The target is the bacterial large ribosomal subunit protein uL29.

Target sequence: MKPSKIRDQSVQELENERTRLEEQIFKLRFQNAVGQLDNPLKIRTVRRDLARVRTIMNEKLRAQASAPATEG

Starting nanobody, numbered sequentially along the chain: QVQLVESGGGLVQAGGSLRLSCAASGFTSKLYAMHWYRQAPGKEREWVAAIMSTDDEAHYADSVKGRFTISRDNAKNTVYLQMNSLKPEDTAVYYCNVALYIGDGYFEDYWGQGTQVTVSS

Predicted complex (target, then binder):
């Protein structure tokens, strides 16, 4: 996923993307362990994307937590 | 805490059968894989069979394909290894392993104490 596209997503969209990436890493690790993974470098790529999503999601959550409460 | 308990090992004549069990407890993640490994004396541990928590598809090393069957019960935290047509080469300590997702793209491996399988000729 391109970095600029990650920053355009909402916290909920980032949470959904985090879940998808986690499942992908799980499947890739399993495939590697059973000798069915052709490109072991892909795990590193997905892990990097997951770290980026997590970082941006945490930044957005901190900004939301610091915002003044709005009268509802 | 994570606990893995293997059972079902023993002594059997060549051509015989054994069924191993592994009961896993003490974790809450739904993303994990359960494996059977084995280690013969003086050799490196080798992978035997595996099943993922997300489906029931079984995977086998070539050396055991067609003879061994891995399965999981409805509780999803217990796996079995049905070992048929056993050969003296299958003699090893058999270990249950869970590869448990712990977050941020990383996994931890937990191992049981192992169960001895001895196949006499």
């Amino acid at each position: 996923m391109k970095p600029s596209k990650i920053r355009d997503q909402s916290v909920q969209e980032l949470e959904n993307e985090r879940t998808r990436l986690e499942e992908q890493i799980f499947k890739l690790r399993f495939q590697n362990a059973v000798g069915q993974l052709d490109n072991p470098l892909k795990i590193r790529t997905v892990r990097r994307d997951l770290a980026r999503v997590r970082t941006i999601m945490n930044e957005k959550l901190r900004a939301q937590a610091s915002a003044p409460a709005t009268e509802g | 805490q994570v606990q893995l308990v293997e059972s079902g090992g023993g002594l059997v004549q060549a051509g015989g059968s054994l069924r191993l069990s592994c009961a896993a407890s003490g974790f809450t993640s739904k993303l994990y894989a359960m494996h059977w490994y084995r280690q013969a004396p003086g050799k490196e541990r080798e992978w035997v069979a595996a099943i993922m928590s997300t489906d029931d598809e079984a995977h086998y090393a070539d050396s055991v394909k067609g003879r061994f069957t891995i399965s999981r019960d409805n509780a999803k935290n217990t796996v079995y290894l049905q070992m048929n047509s056993l050969k003296p080469e299958d003699t090893a300590v058999y270990y249950c392993n869970v590869a448990l997702y712990i977050g941020d793209g990383y996994f931890e491996d937990y191992w049981g104490q192992g169960t001895q399988v001895t196949v006499s000729s």

All structures and outcomes here are computed, and none has been tested in the laboratory.

The first trial makes the substitution L31T in the binder's CDR1, where the leucine rests against target F26. Predicted affinity decreases, and the variant cannot be placed reliably on the target. Threonine is shorter and branches close to the backbone, so it may cover the aromatic ring less well. The starting design remains the reference, the best design so far.

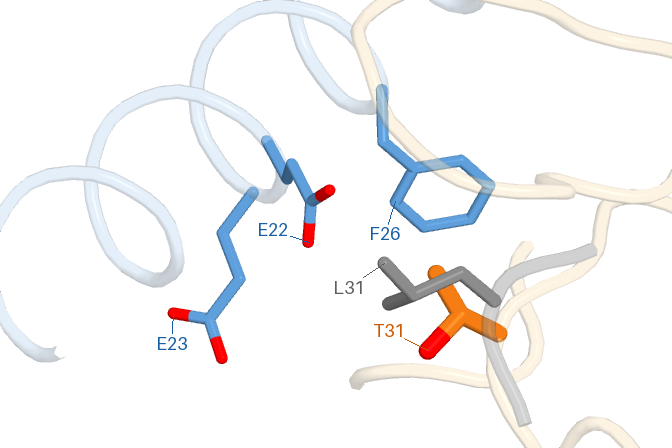
L31T overlaid on the reference pose near target E22, E23 and F26, with the old side chain gray, the new one orange and target residues blue. These views use one predicted model apiece and draw its polar contacts as dashes; the text follows the consensus of the predictions, so the two can differ.

In CDR3, D104N replaces an aspartate that lies against target R54 and forms a salt bridge with it. Computed binding is essentially unchanged, and the reference stays. The asparagine still leans on R54 and now hydrogen bonds to it, which suggests that a negative charge is dispensable here.

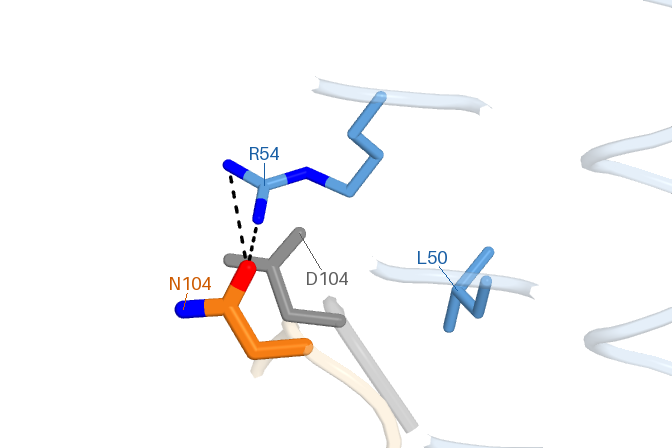
D104N with target L50 and R54.

D109L removes another CDR3 aspartate, the salt bridge partner of target R29. This substitution is disfavored by the calculation and is dropped. No dependable binding mode emerges, but leucine cannot pair with an arginine's charge, so this salt bridge probably matters more than the one to R54.

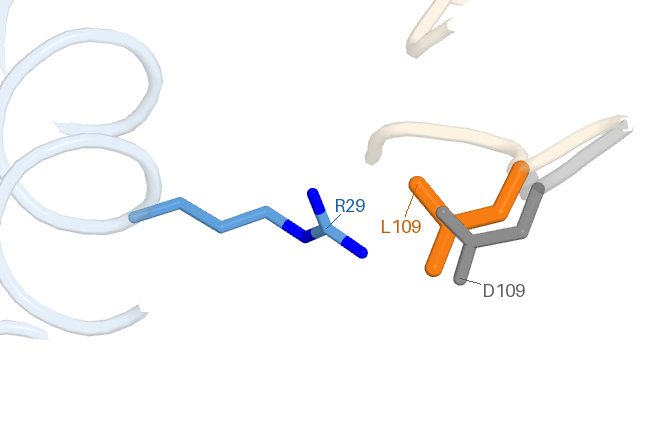
D109L overlaid on the reference pose beside target R29.

Y32G takes the side chain off a CDR1 tyrosine that only grazes target F26. Computed binding goes down and the pose becomes uncertain, so the tyrosine stays. So marginal a contact hardly explains the loss; the ring may instead support the shape of the binder's loops.

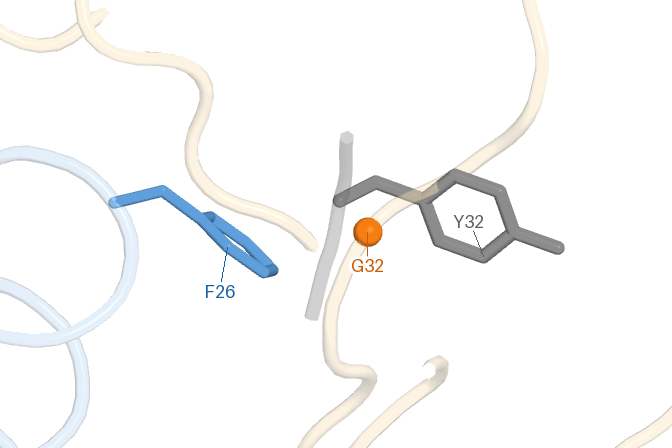
Y32G overlaid on the reference pose beside target F26.

The next trial combines L31R and A99D. Binder L31 sits on target F26, while A99, in CDR3, just brushes target R29. Predicted affinity increases greatly, and this variant becomes the reference. Binder R31 keeps the F26 contact and adds a salt bridge to target E22, while D99 settles against R29 and pairs with its charge.

Arginine seems suited to position 31 because its long stem can cover a ring, as threonine may not, while its tip reaches an acid. Both new charges meet opposite ones, but the trial cannot show how much each substitution contributes.

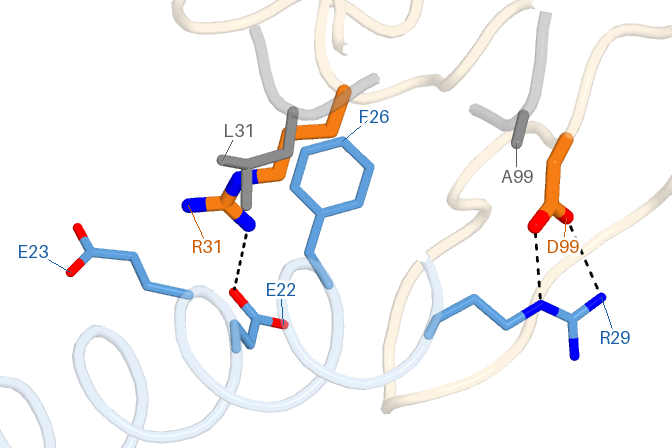
L31R and A99D with target E22, E23, F26 and R29.

D99F and Y101W then alter CDR3 together. Binder D99 holds the salt bridge to target R29, and Y101 both touches target E22 and hydrogen bonds to it. The pair is predicted to be highly damaging and is discarded. With no trustworthy pose, the cause is open: phenylalanine gives up the charge pairing, tryptophan lacks the tyrosine hydroxyl, and either added bulk could crowd the interface.

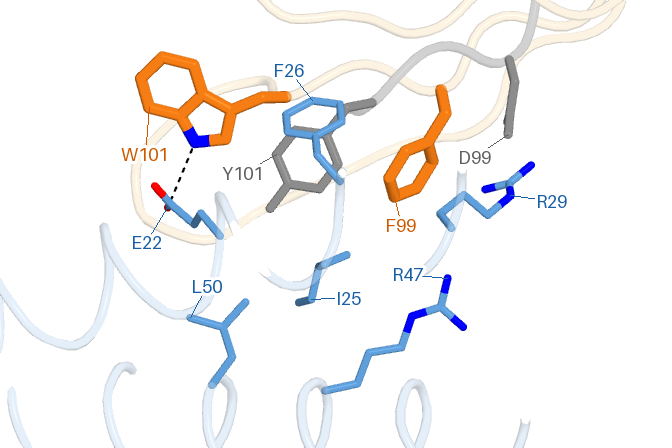
D99F and Y101W with target E22, I25, F26, R29, R47 and L50.

G105Y puts a large ring on a CDR3 glycine whose backbone hydrogen bonds to target R47. Computed binding falls sharply, leaving no well-defined complex, and the glycine is kept. Glycine permits close approach and backbone angles that other residues resist, and the loop may need one or both.

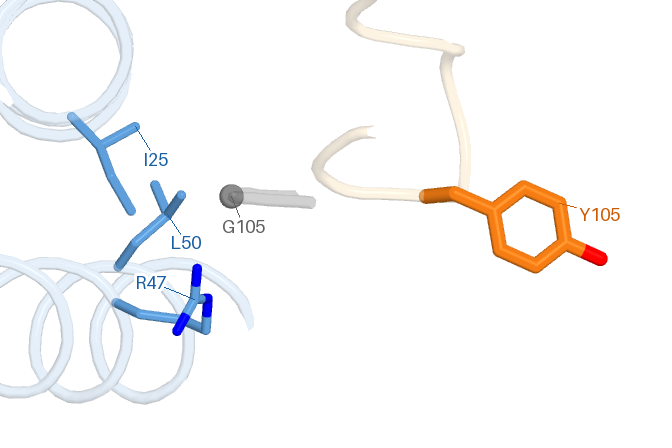
G105Y overlaid on the reference pose near target I25, R47 and L50.

I51S and F107N are tried together. I51, in CDR2, has only a glancing contact with target F30, whereas F107, in CDR3, nestles against target I25, F26 and R29. The calculation strongly disfavors the pair, which is set aside. The binder's position is unresolved. Losing the phenylalanine's nonpolar surface is a plausible cause, though serine at 51 could also loosen the nanobody's own core.

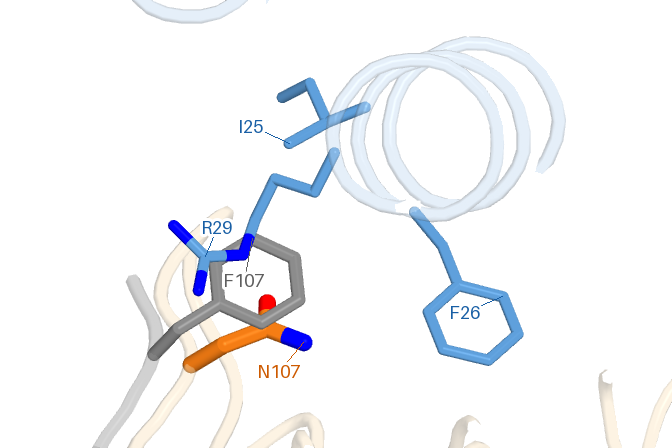
F107N with target I25, F26 and R29.

D55W replaces a CDR2 aspartate that scarcely reaches target K27. It is predicted to be tolerated, with no clear gain, so the reference is unchanged. The tryptophan lies against target E23, and binder R31 picks up a salt bridge to that same glutamate. Added contacts need not improve a design, perhaps because those at an exposed edge compete with water.

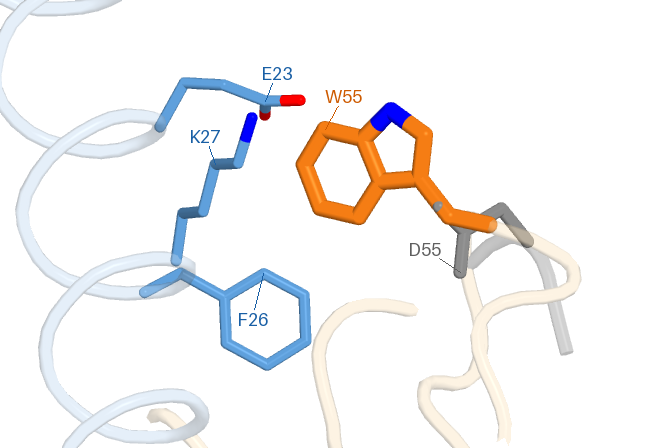
D55W with target E23, F26 and K27.

Y32L returns to the CDR1 tyrosine at the fringe of target F26. Predicted affinity decreases steeply, no reliable pose is found, and the substitution is rejected. Since neither glycine nor a sizeable aliphatic residue stands in for it, the tyrosine likely has a structural role that its target contacts do not reveal.

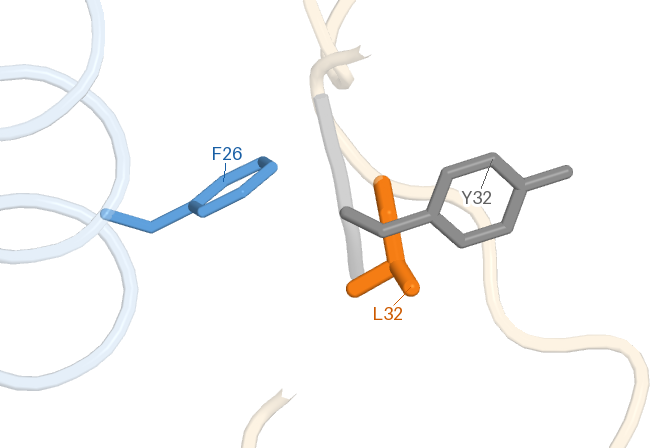
Y32L overlaid on the reference pose beside target F26.

A50K and Y106R introduce positive charges in CDR2 and CDR3. Binder A50 lies against target F30, and binder Y106 against target R47. Together they are predicted to diminish binding greatly, and neither is retained. The complex is too uncertain to inspect. Lysine may not fit where alanine meets the ring, and arginine may repel target R47, but the two effects cannot be separated.

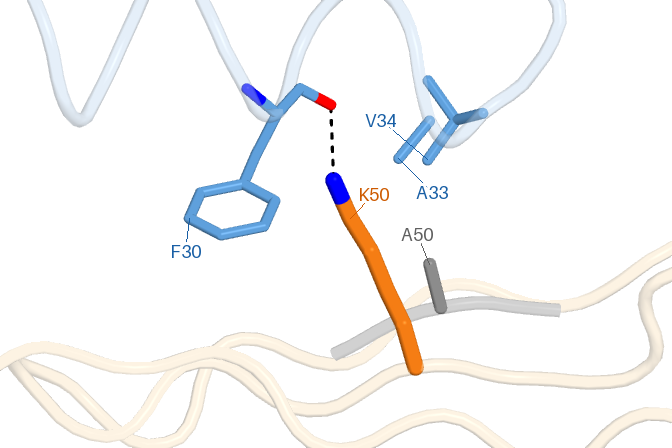
A50K with target F30, A33 and V34.

F107S changes, on its own, the binder phenylalanine that spans target I25, F26 and R29. Computed binding goes down by a wide margin, so F107 stays. The serine touches R29 and hydrogen bonds to it, but the I25 and F26 contacts vanish, and binder D99 no longer lies snugly against R29. A new hydrogen bond apparently cannot repay the loss of broad nonpolar contact, in keeping with the earlier pair containing F107N.

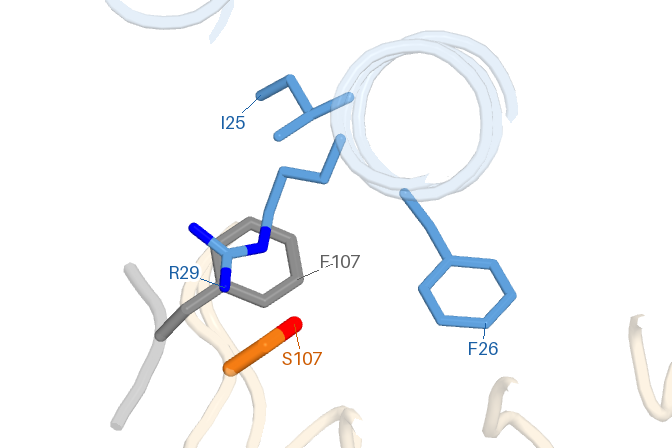
F107S with target I25, F26 and R29.

Y101R exchanges the binder tyrosine that rests on target E22 and hydrogen bonds to it. The substitution is predicted to be severely damaging, yields no credible pose and is not kept. Arginine looks like a natural partner for glutamate, but binder R31 already pairs with E22. The site may depend on tyrosine's particular ring and hydroxyl, which would also fit the trial containing Y101W.

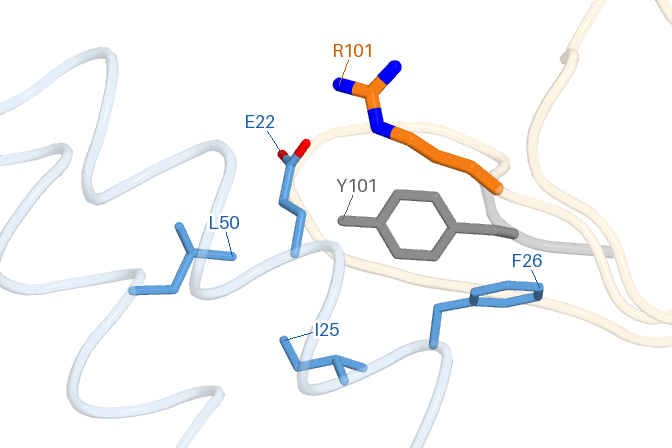
Y101R with target E22, I25, F26 and L50.

In the binder's CDR2, E57M replaces a glutamate that skims target K27 and F30. Predicted affinity stays about level, and the reference stands. The methionine finds no lasting partner on the target. Elsewhere, binder D104 gains a backbone hydrogen bond to target E22, while binder T54 loses touch with target F26. Position 57 of the binder appears peripheral.

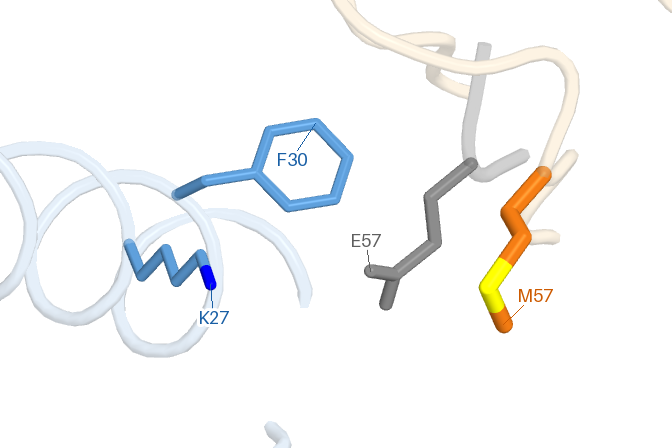
E57M with target K27 and F30.

D99E and D104F come as a pair in CDR3. Binder D99 forms its salt bridge with target R29; D104 forms one with target R54 but, in this reference, also sits near the like charge of target E22. The combination is disfavored by the calculation and is not adopted.

Binder E99 preserves the R29 contacts, and F104 leans on R54, without the salt bridge, while its backbone hydrogen bonds to E22. Binder R31 gains a salt bridge to target E23 and Y101 reaches target I25, but Y106 loses target R47. These shifts do not clearly explain the decline. The longer glutamate might displace the loop, or phenylalanine might cover too little to offset the lost polar pairing.

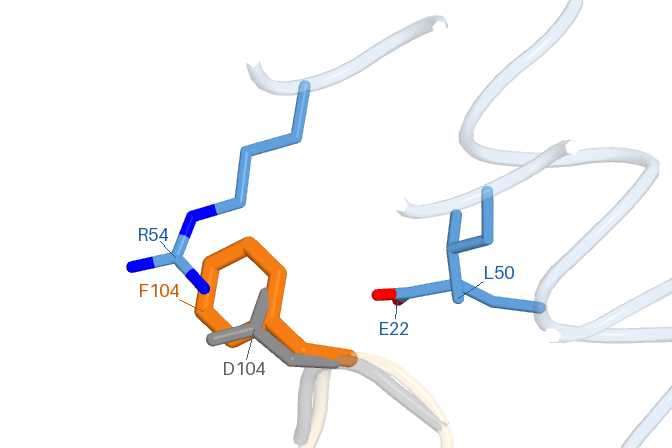
D104F with target E22, L50 and R54.

D104W alone replaces that same binder aspartate, paired with target R54 and close to target E22. It is predicted to boost binding greatly and becomes the reference. The tryptophan spreads across target R18, L50, V53, R54 and M57, its backbone hydrogen bonds to E22, and binder Y101 gains contact with target I25.

Removing the repulsion from E22 is unlikely to be the whole story, since asparagine was neutral in the starting design. More probably, the large indole covers a patch of nonpolar side chains and arginine stems that asparagine and phenylalanine largely miss.

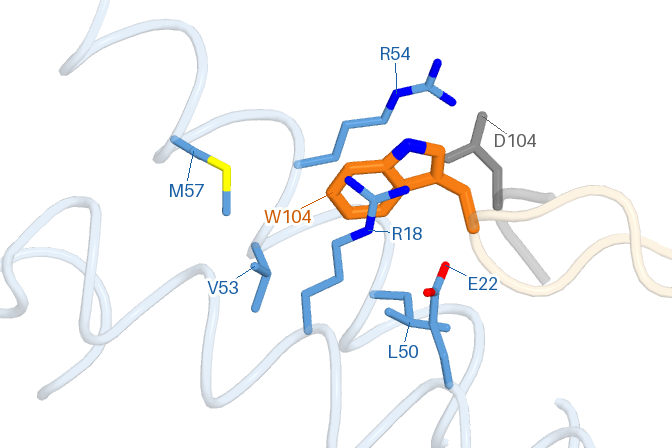
D104W with target R18, E22, L50, V53, R54 and M57.

The best design overall carries L31R, A99D and D104W. Its predicted affinity is far above that of the starting nanobody, although the modelled interface is only moderately certain.

Final sequence: QVQLVESGGGLVQAGGSLRLSCAASGFTSKRYAMHWYRQAPGKEREWVAAIMSTDDEAHYADSVKGRFTISRDNAKNTVYLQMNSLKPEDTAVYYCNVDLYIGWGYFEDYWGQGTQVTVSS

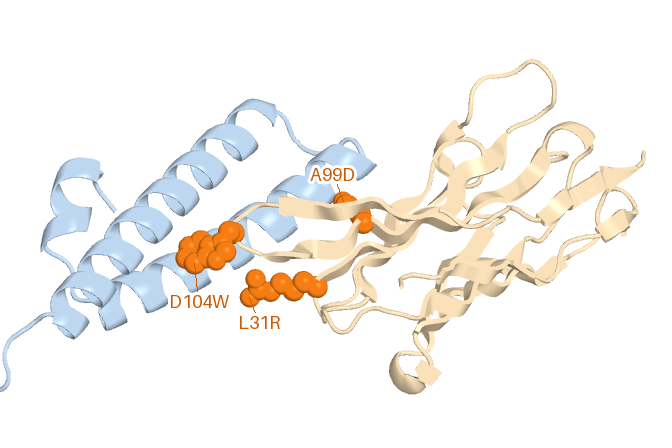
The final complex, with the target pale blue, the binder pale orange and the side chains that differ from the start as orange spheres.

On this largely helical site, the predictions favor nonpolar coverage combined with well-placed charges. Binder position 104 does best with tryptophan, reaching the patch around target L50, V53 and M57, and position 107 with an aromatic ring over target I25, F26 and R29. Arginine at 31 and aspartate at 99, favored as a pair, complement target E22 and R29, and aspartate at 109 gives R29 a further partner.

The predictions also favor keeping binder Y101 against target E22, G105 beside target R47, and Y32 despite its slight contact. Binder A33, A50, M52 and H59 surround target F30, W47 meets target V34 and Y106 meets target R47, though none was tested alone. Binder positions 55 and 57 accept the changes tried without predicted gain. What the calculation discourages is trading aromatic contact for a small polar side chain, adding bulk at the loop glycine, removing the acids that face R29, or adding a charge merely because an opposite one lies nearby.